User: The target is the Bacillus endospore appendages core domain-containing protein.

Target sequence: MTISNLTCCSYKKIVQDRICTAWSITGGEIGVQTIYSNNFSKNITASGFIKYQIGTNEITVDFFQGTTVIDSITLQPQSSGTFTVKGFTHIQIVTATGLHQGEFCMTLSYPLQ

Starting binder: SEAYEMFRKLNGYIFYLENGVDSKEAREKGDYYEAKAKEYARQHDDEKLRELLKEAKRFVDKVEANN

Modelled complex:
């Protein structure tokens, strides 16, 4: 095999930022926390994980593009999920009643230009 | 449950109105929908949540059409 060749040119410049934070939600009947927002820019791709460490009920992680959920993850207590999502504007965690806690990390990629 | 799913959809409208529109009326509506969604969820009132979701969607559609 030749050079497969087309070695992709590394012409286009991509910025990567890493965001890690704890999250903690105490729901009355339902709890909500927005854990990331980008002022409704749609040029972001992210890969990361969310860990659900303390709590008793299933949680949902919603990735929004504007007002539309474009992807979601459902997690049981003491579990983790990974994701690769593009085009989202914000991320919310939704819970049932009670205390829910965990960690969240992602690497954001977006073009410089 | 249906209530949980409706609440998740409402969250998108609420967040948009509170943060994505430069309008006092929109922010006030977002705050109102948030308070009512929590109240109806606490009461386990799926019918009122369903109507609130429809109302919020209609308002968001109007805001988007005017901007």
């Amino acid at each position: 095999m030749t050079i497969s060749n087309l070695t992709c040119c590394s012409y286009k410049k991509i910025v990567q930022d890493r965001i890690c934070t704890a999250w903690s939600i105490t729901g009355g009947e339902i709890g909500v926390q927005t854990i990331y927002s980008n002022n409704f820019s749609k040029n972001i791709t992210a890969s990361g994980f969310i860990k659900y460490q303390i709590g008793t009920n299933e949680i949902t992680v919603d990735f929004f593009q504007g007002t539309t959920v474009i992807d979601s993850i459902t997690l049981q207590p003491q579990s983790s999920g990974t994701f690769t999502v593009k085009g989202f504007t914000h991320i919310q965690i939704v819970t049932a009643t009670g205390l829910h806690q965990g960690e969240f990390c992602m690497t954001l990629s977006y073009p410089l230009q | 449950s249906e209530a949980y799913e409706m609440f998740r959809k409402l969250n998108g409208y609420i967040f948009y109105l509170e943060n994505g529109v430069d309008s006092k009326e929109a922010r006030e509506k977002g705050d109102y929908y948030e308070a009512k969604a929590k109240e109806y969820a606490r009461q386990h009132d799926d019918e009122k949540l369903r109507e609130l979701l429809k109302e919020a969607k209609r308002f968001v559609d109007k805001v988007e059409a005017n901007n």

All structures and binding outcomes here are predictions, untested by experiment. What does R8→D do to the binder?

Expert: R8, on helix 1, forms a salt bridge with target D62 and lies against T60 and V94. The edit is predicted to diminish binding sharply, so the start remains the parent sequence, the best design so far. The variant cannot be placed reliably, probably because aspartate is short and repels D62.

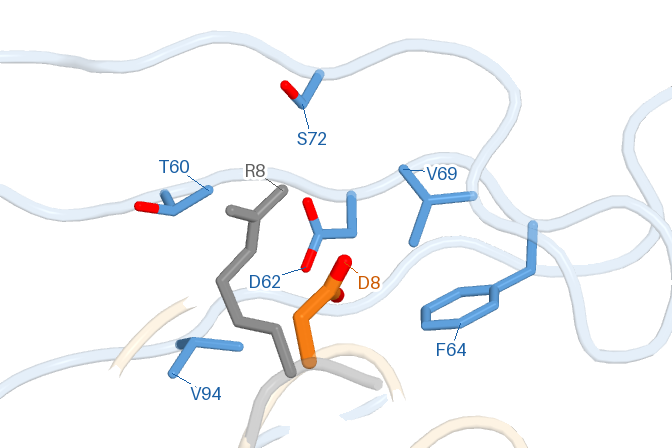
R8→D overlaid on the parent pose near target T60, D62 and V94, with the old side chain gray, the new one orange and target residues blue. Dashes in these pictures mark polar contacts in a single prediction; the text counts only contacts that most of the models share.

User: What about F7→A?

Expert: F7, also on helix 1, rests on target I30 and V32. This variant is a far poorer predicted binder and is dropped. Its placement is uncertain, and alanine is likely too small to cover that hydrophobic patch.

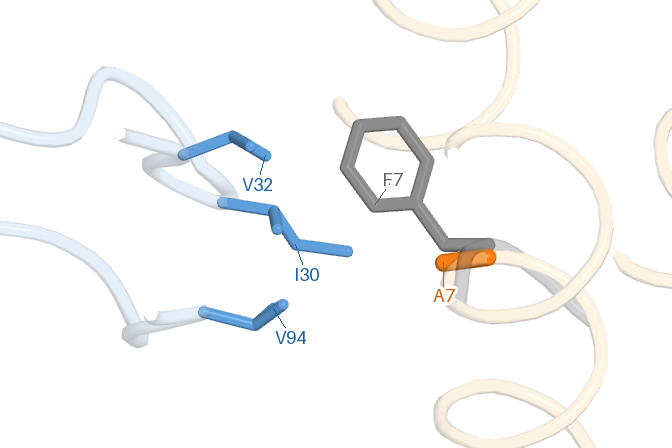
F7→A overlaid on the parent pose beside target I30, V32 and V94.

User: And Y4→R + Y16→W?

Expert: On helix 1, Y4 contacts target T60 and V94, hydrogen bonding to T60 and the V94 backbone, while Y16 meets target T67. The pair ranks worse and is not kept. No clear binding mode emerges. Losing the ring at position 4 or adding bulk at 16 could be responsible.

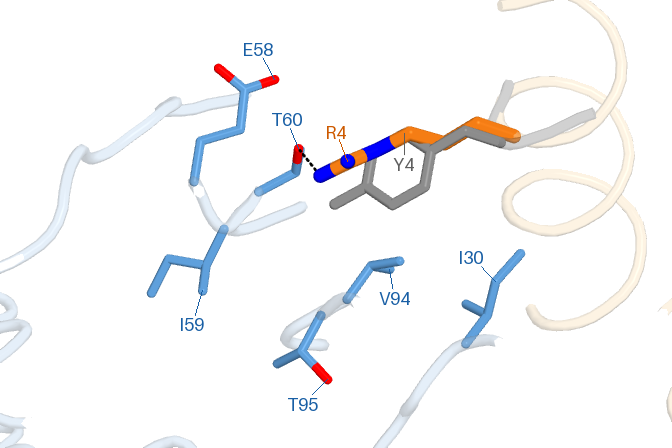
Y4→R near target I30, T60 and V94.

User: How does R42→Q + E51→K fare?

Expert: R42 on helix 2 grazes target E29, and E51 on helix 3 has no lasting target contact. The ranking is essentially unchanged, so the parent sequence stays. Neither new residue engages the target, suggesting that these positions contribute little here.

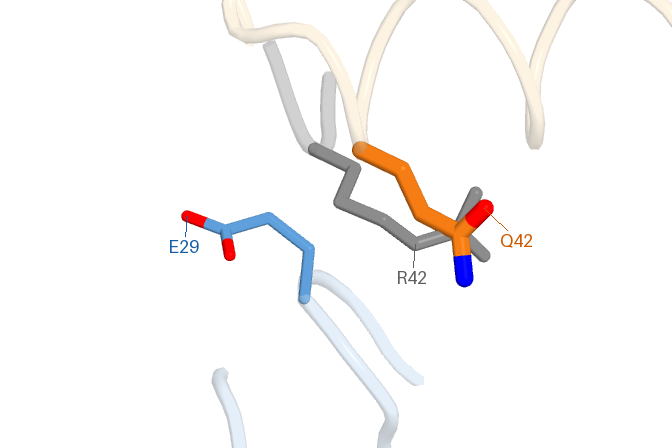
R42→Q beside target E29.

User: What happens with E5→K + Y13→F?

Expert: Both are on helix 1, where E5 has no regular target partner and Y13 leans on target T67. The calculation favors this variant, which becomes the parent sequence. F13 still meets T67, so the hydroxyl seems dispensable, and K5 stays free. These contacts do not explain the gain or show which edit supplies it.

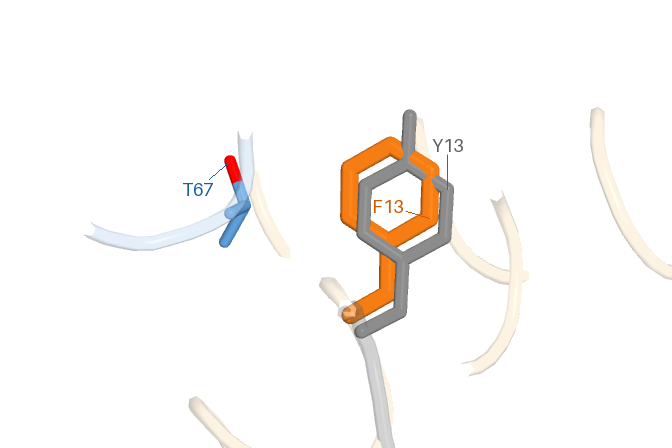
Y13→F beside target T67.

User: Does F15→Y change anything?

Expert: F15 on helix 1 sits against target T34 and H90. The variant ranks about level and is not adopted. Tyrosine keeps both contacts, so the ring probably does the work and the hydroxyl is simply tolerated.

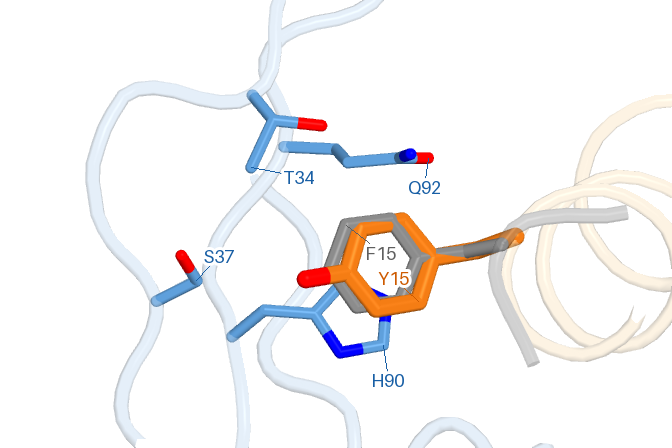
F15→Y near target T34 and H90.

User: What about F15→K + R42→E?

Expert: F15 covers target T34 and H90, and R42 now lies against target E29. The calculation strongly disfavors the pair, leaving the parent sequence in place. There is no dependable docked arrangement. Lysine gives up the flat ring and glutamate may repel E29, so either could hurt.

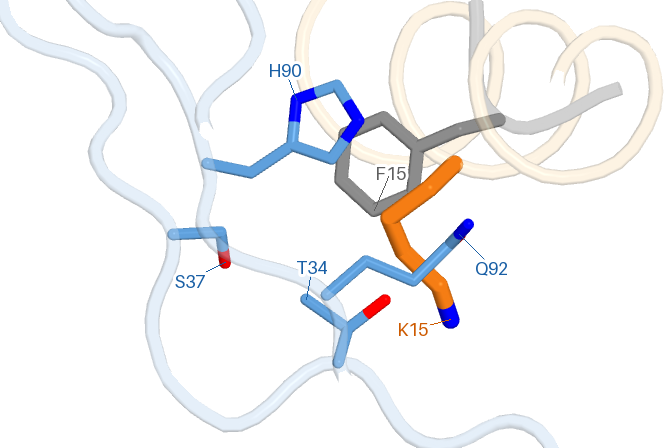
F15→K near target T34 and H90.

User: And R8→Y + F15→T?

Expert: R8 pairs with target D62 and touches T60 and V94, while F15 meets target T34 and H90. This variant ranks far worse and is discarded. Its position on the target is unresolved, plausibly because tyrosine cannot form the salt bridge and threonine covers less surface than phenylalanine.

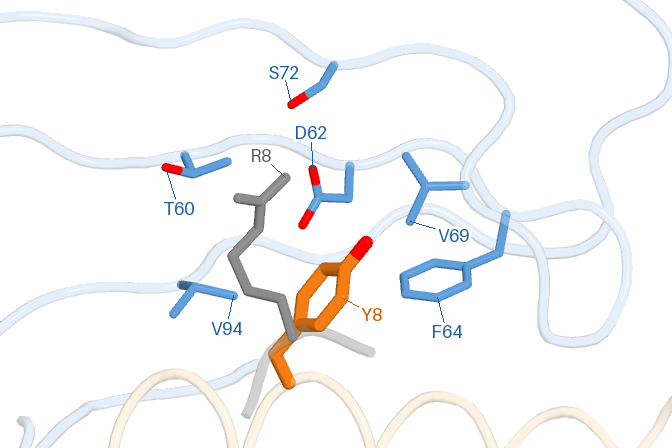
R8→Y near target T60, D62 and V94.

User: How does Y4→W do?

Expert: Y4 hydrogen bonds to target T60 and rests on T60 and V94. Tryptophan is predicted to boost binding and joins the parent sequence. W4 contacts target I30 and V94, without the T60 hydrogen bond. Its larger ring likely spans these hydrophobic side chains well enough to outweigh that loss.

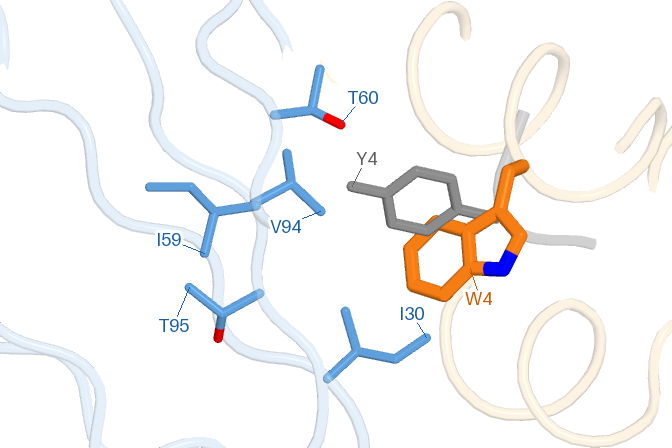
Y4→W among target I30, T60 and V94.

User: What does K38→S + E39→S do?

Expert: On helix 2, K38 brushes target I30 and V32, and E39 has no persistent target contact. The result is a much poorer predicted binder, which is set aside. Neither serine engages the target. So little lost contact hardly explains the drop, though serines may destabilize the helix.

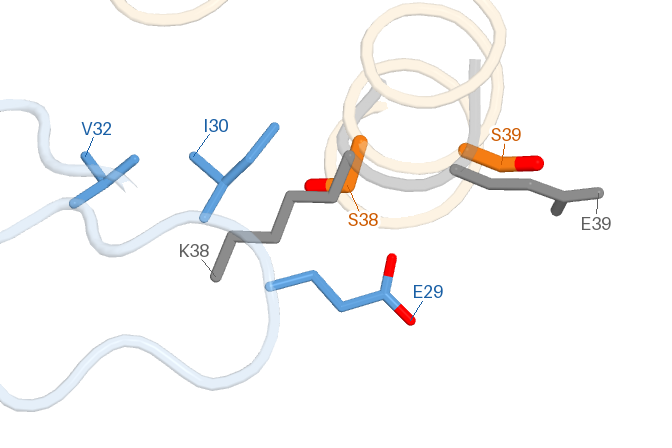
K38→S + E39→S near target E29, I30 and V32.

User: And F7→W + F13→S?

Expert: F7 nestles among target I30, V32 and V94, and F13 touches target T67. These edits are predicted to diminish binding greatly and are not kept. The complex is too uncertain to assign contacts. Tryptophan may crowd its site, or serine may leave T67 uncovered.

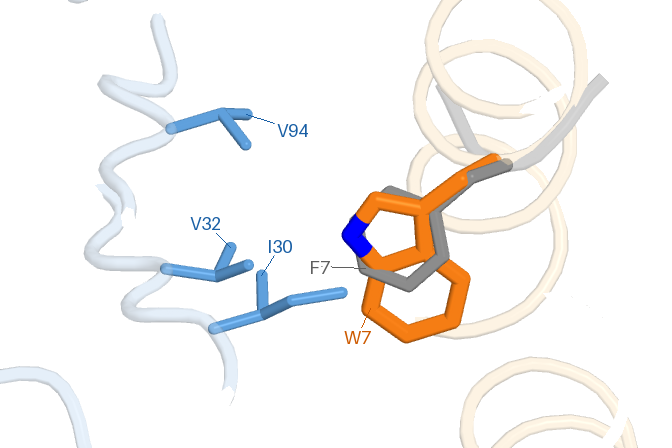
F7→W beside target I30, V32 and V94.

User: What about N11→V + F15→K?

Expert: N11 on helix 1 skims target V32, F64, Q92 and V94, while F15 contacts target T34, F40 and H90. The variant ranks far worse, so the parent sequence stands. V11 meets target V32 and Q92, and K15 keeps T34 and H90 but loses F40. Binder R8 gains target V94, Y16 gains target G66, and the binder's G12 backbone hydrogen bonds to H90. These additions apparently cannot offset losing the ring, the asparagine or both.

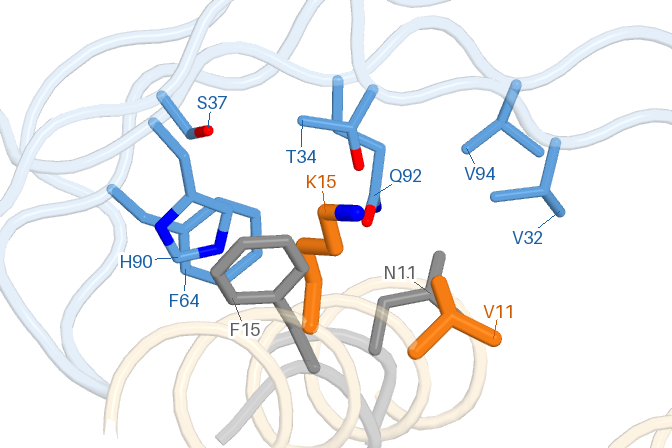
N11→V + F15→K near target V32, T34, H90 and Q92.

User: How about N11→H + F15→W?

Expert: Again, N11 lightly contacts the area around target V32, and F15 meets target T34, F40 and H90. This pair is heavily disfavored by the calculation and is dropped. H11 rests on V32, while W15 lies against target S37, T89 and H90. Binder W4 gains target T95 and a hydrogen bond to T60, and R8 gains target V94, but R42 loses the salt bridge it makes to target E29 in the parent sequence. The larger side chains may shift how the binder sits.

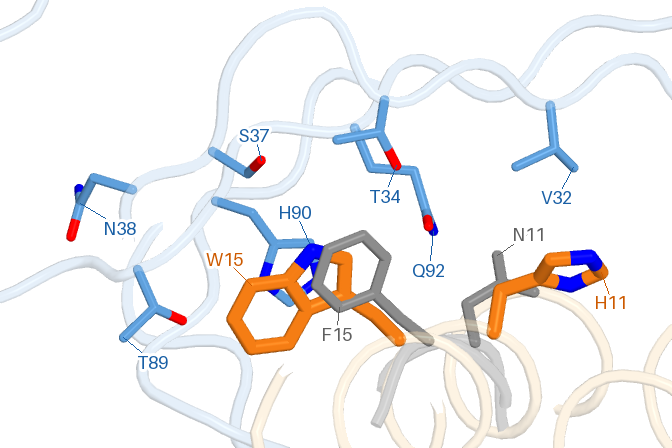
N11→H + F15→W near target V32, S37, T89 and H90.

User: What happens with R8→K + F15→T?

Expert: R8 now touches target T60, forms the D62 salt bridge and hydrogen bonds to target S72. F15 covers target T34, F40 and H90. The variant is a far poorer predicted binder and goes no further. It finds no convincing orientation. Lysine keeps the charge but may not bridge D62 and S72 as arginine does, although losing F15 could also account for the result.

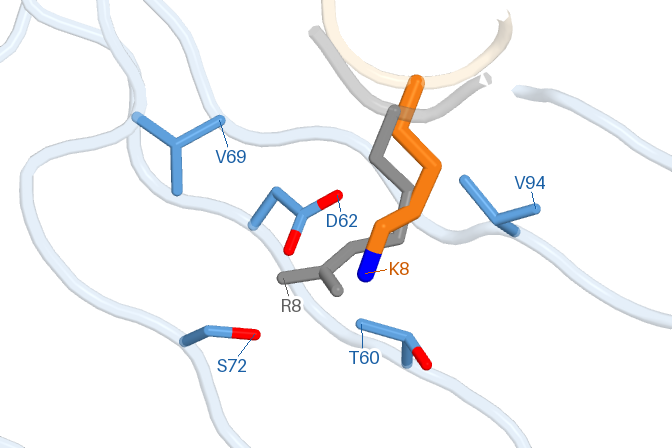
R8→K near target T60, D62 and S72.

User: And K38→R + E64→R?

Expert: K38 makes glancing contact with target I30 and V32, while E64 on helix 3 has no stable target partner. This variant ranks better and becomes the parent sequence. R38 hydrogen bonds to the backbone of target I30, R64 to target T67, and W4 to target T60. Arginine's reach likely lets the supporting helices join the interface, though neither edit can be credited alone.

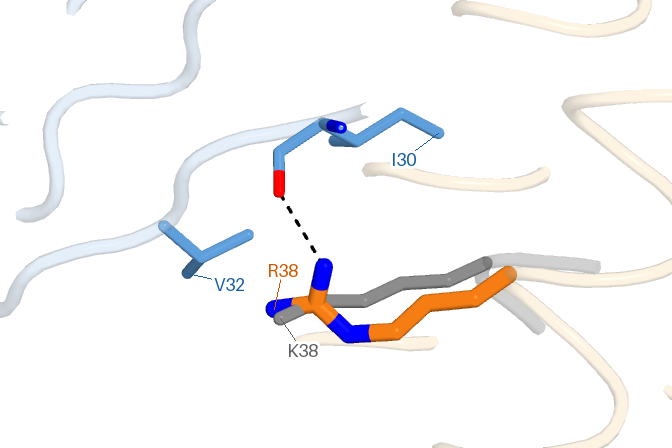
K38→R beside target I30 and V32.

User: What does N11→I + Y16→H do?

Expert: N11 sits loosely by target V32, F64, Q92 and V94, and Y16 leans on target T67. The calculation strongly disfavors the pair, so neither edit is kept. No trustworthy contacts emerge. Branched isoleucine may fit poorly, or histidine may cover T67 less well.

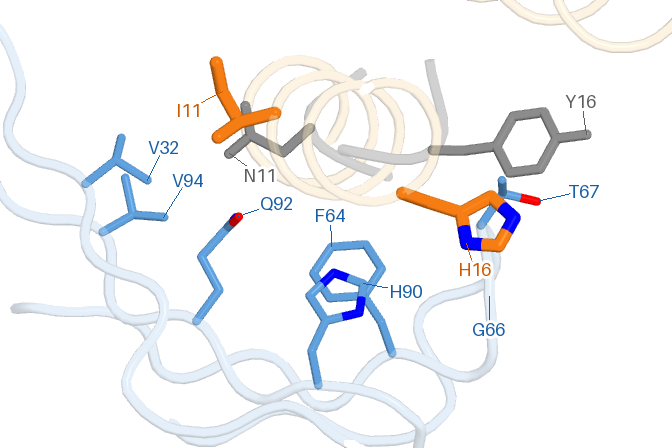
N11→I + Y16→H near target V32, F64, T67 and Q92.

User: How does G12→M fare?

Expert: G12 on helix 1 just reaches target F64 and T67. Methionine is predicted to diminish binding severely and is not adopted. The variant has no well-defined placement. Glycine probably lets the helix approach closely, leaving no room for a long side chain.

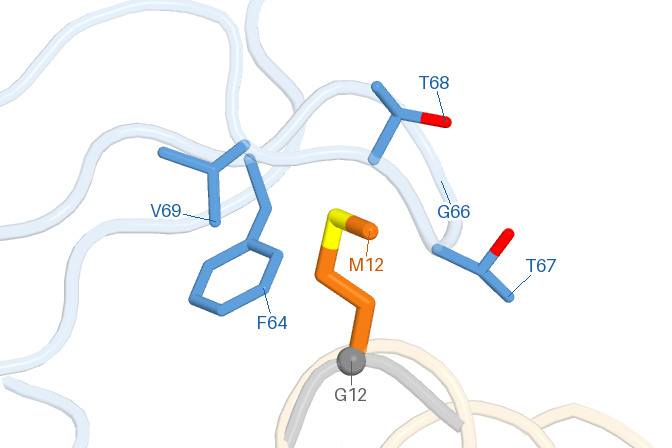
G12→M overlaid on the parent pose near target F64 and T67.

User: Which design is best overall, and what does this target want?

Expert: The best carries Y4→W + E5→K + Y13→F + K38→R + E64→R. It is a far better predicted binder than the start, with a confidently modelled interface.

Final sequence: SEAWKMFRKLNGFIFYLENGVDSKEAREKGDYYEAKAREYARQHDDEKLRELLKEAKRFVDKVRANN

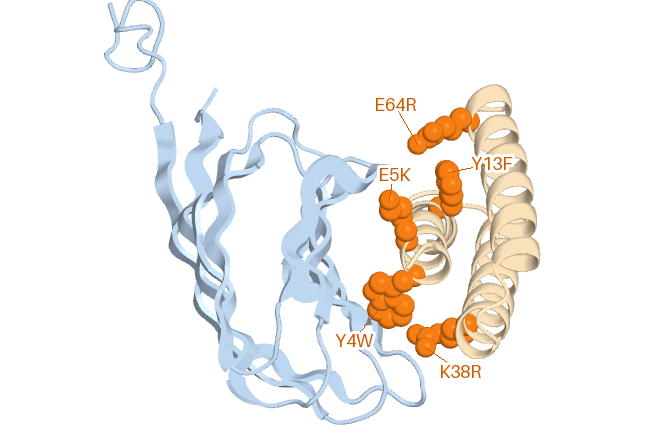
The final complex, with the target pale blue, the binder pale orange and side chains that differ from the start as orange spheres.

The predictions favor an aromatic face on helix 1 laid across the target's strands. That means tryptophan at binder position 4 against target I30, V94 and T95, phenylalanine at 7 against target I30 and V32, and phenylalanine or tyrosine at 15 against target T34 and H90. Arginine at 8 complements target D62 and S72.

Around this core, the favored design keeps binder F13 and Y16 on target T67. Binder R38, R42 and R64 reach the target's I30 backbone, E29 and T67, respectively.

The predictions argue most directly against aspartate at binder position 8, alanine at 7 and a long side chain in place of G12. They also disfavor variants that replace N11 or Y16, put lysine, threonine or tryptophan at 15, or place serines at 38 and 39, though that evidence comes only from combined edits.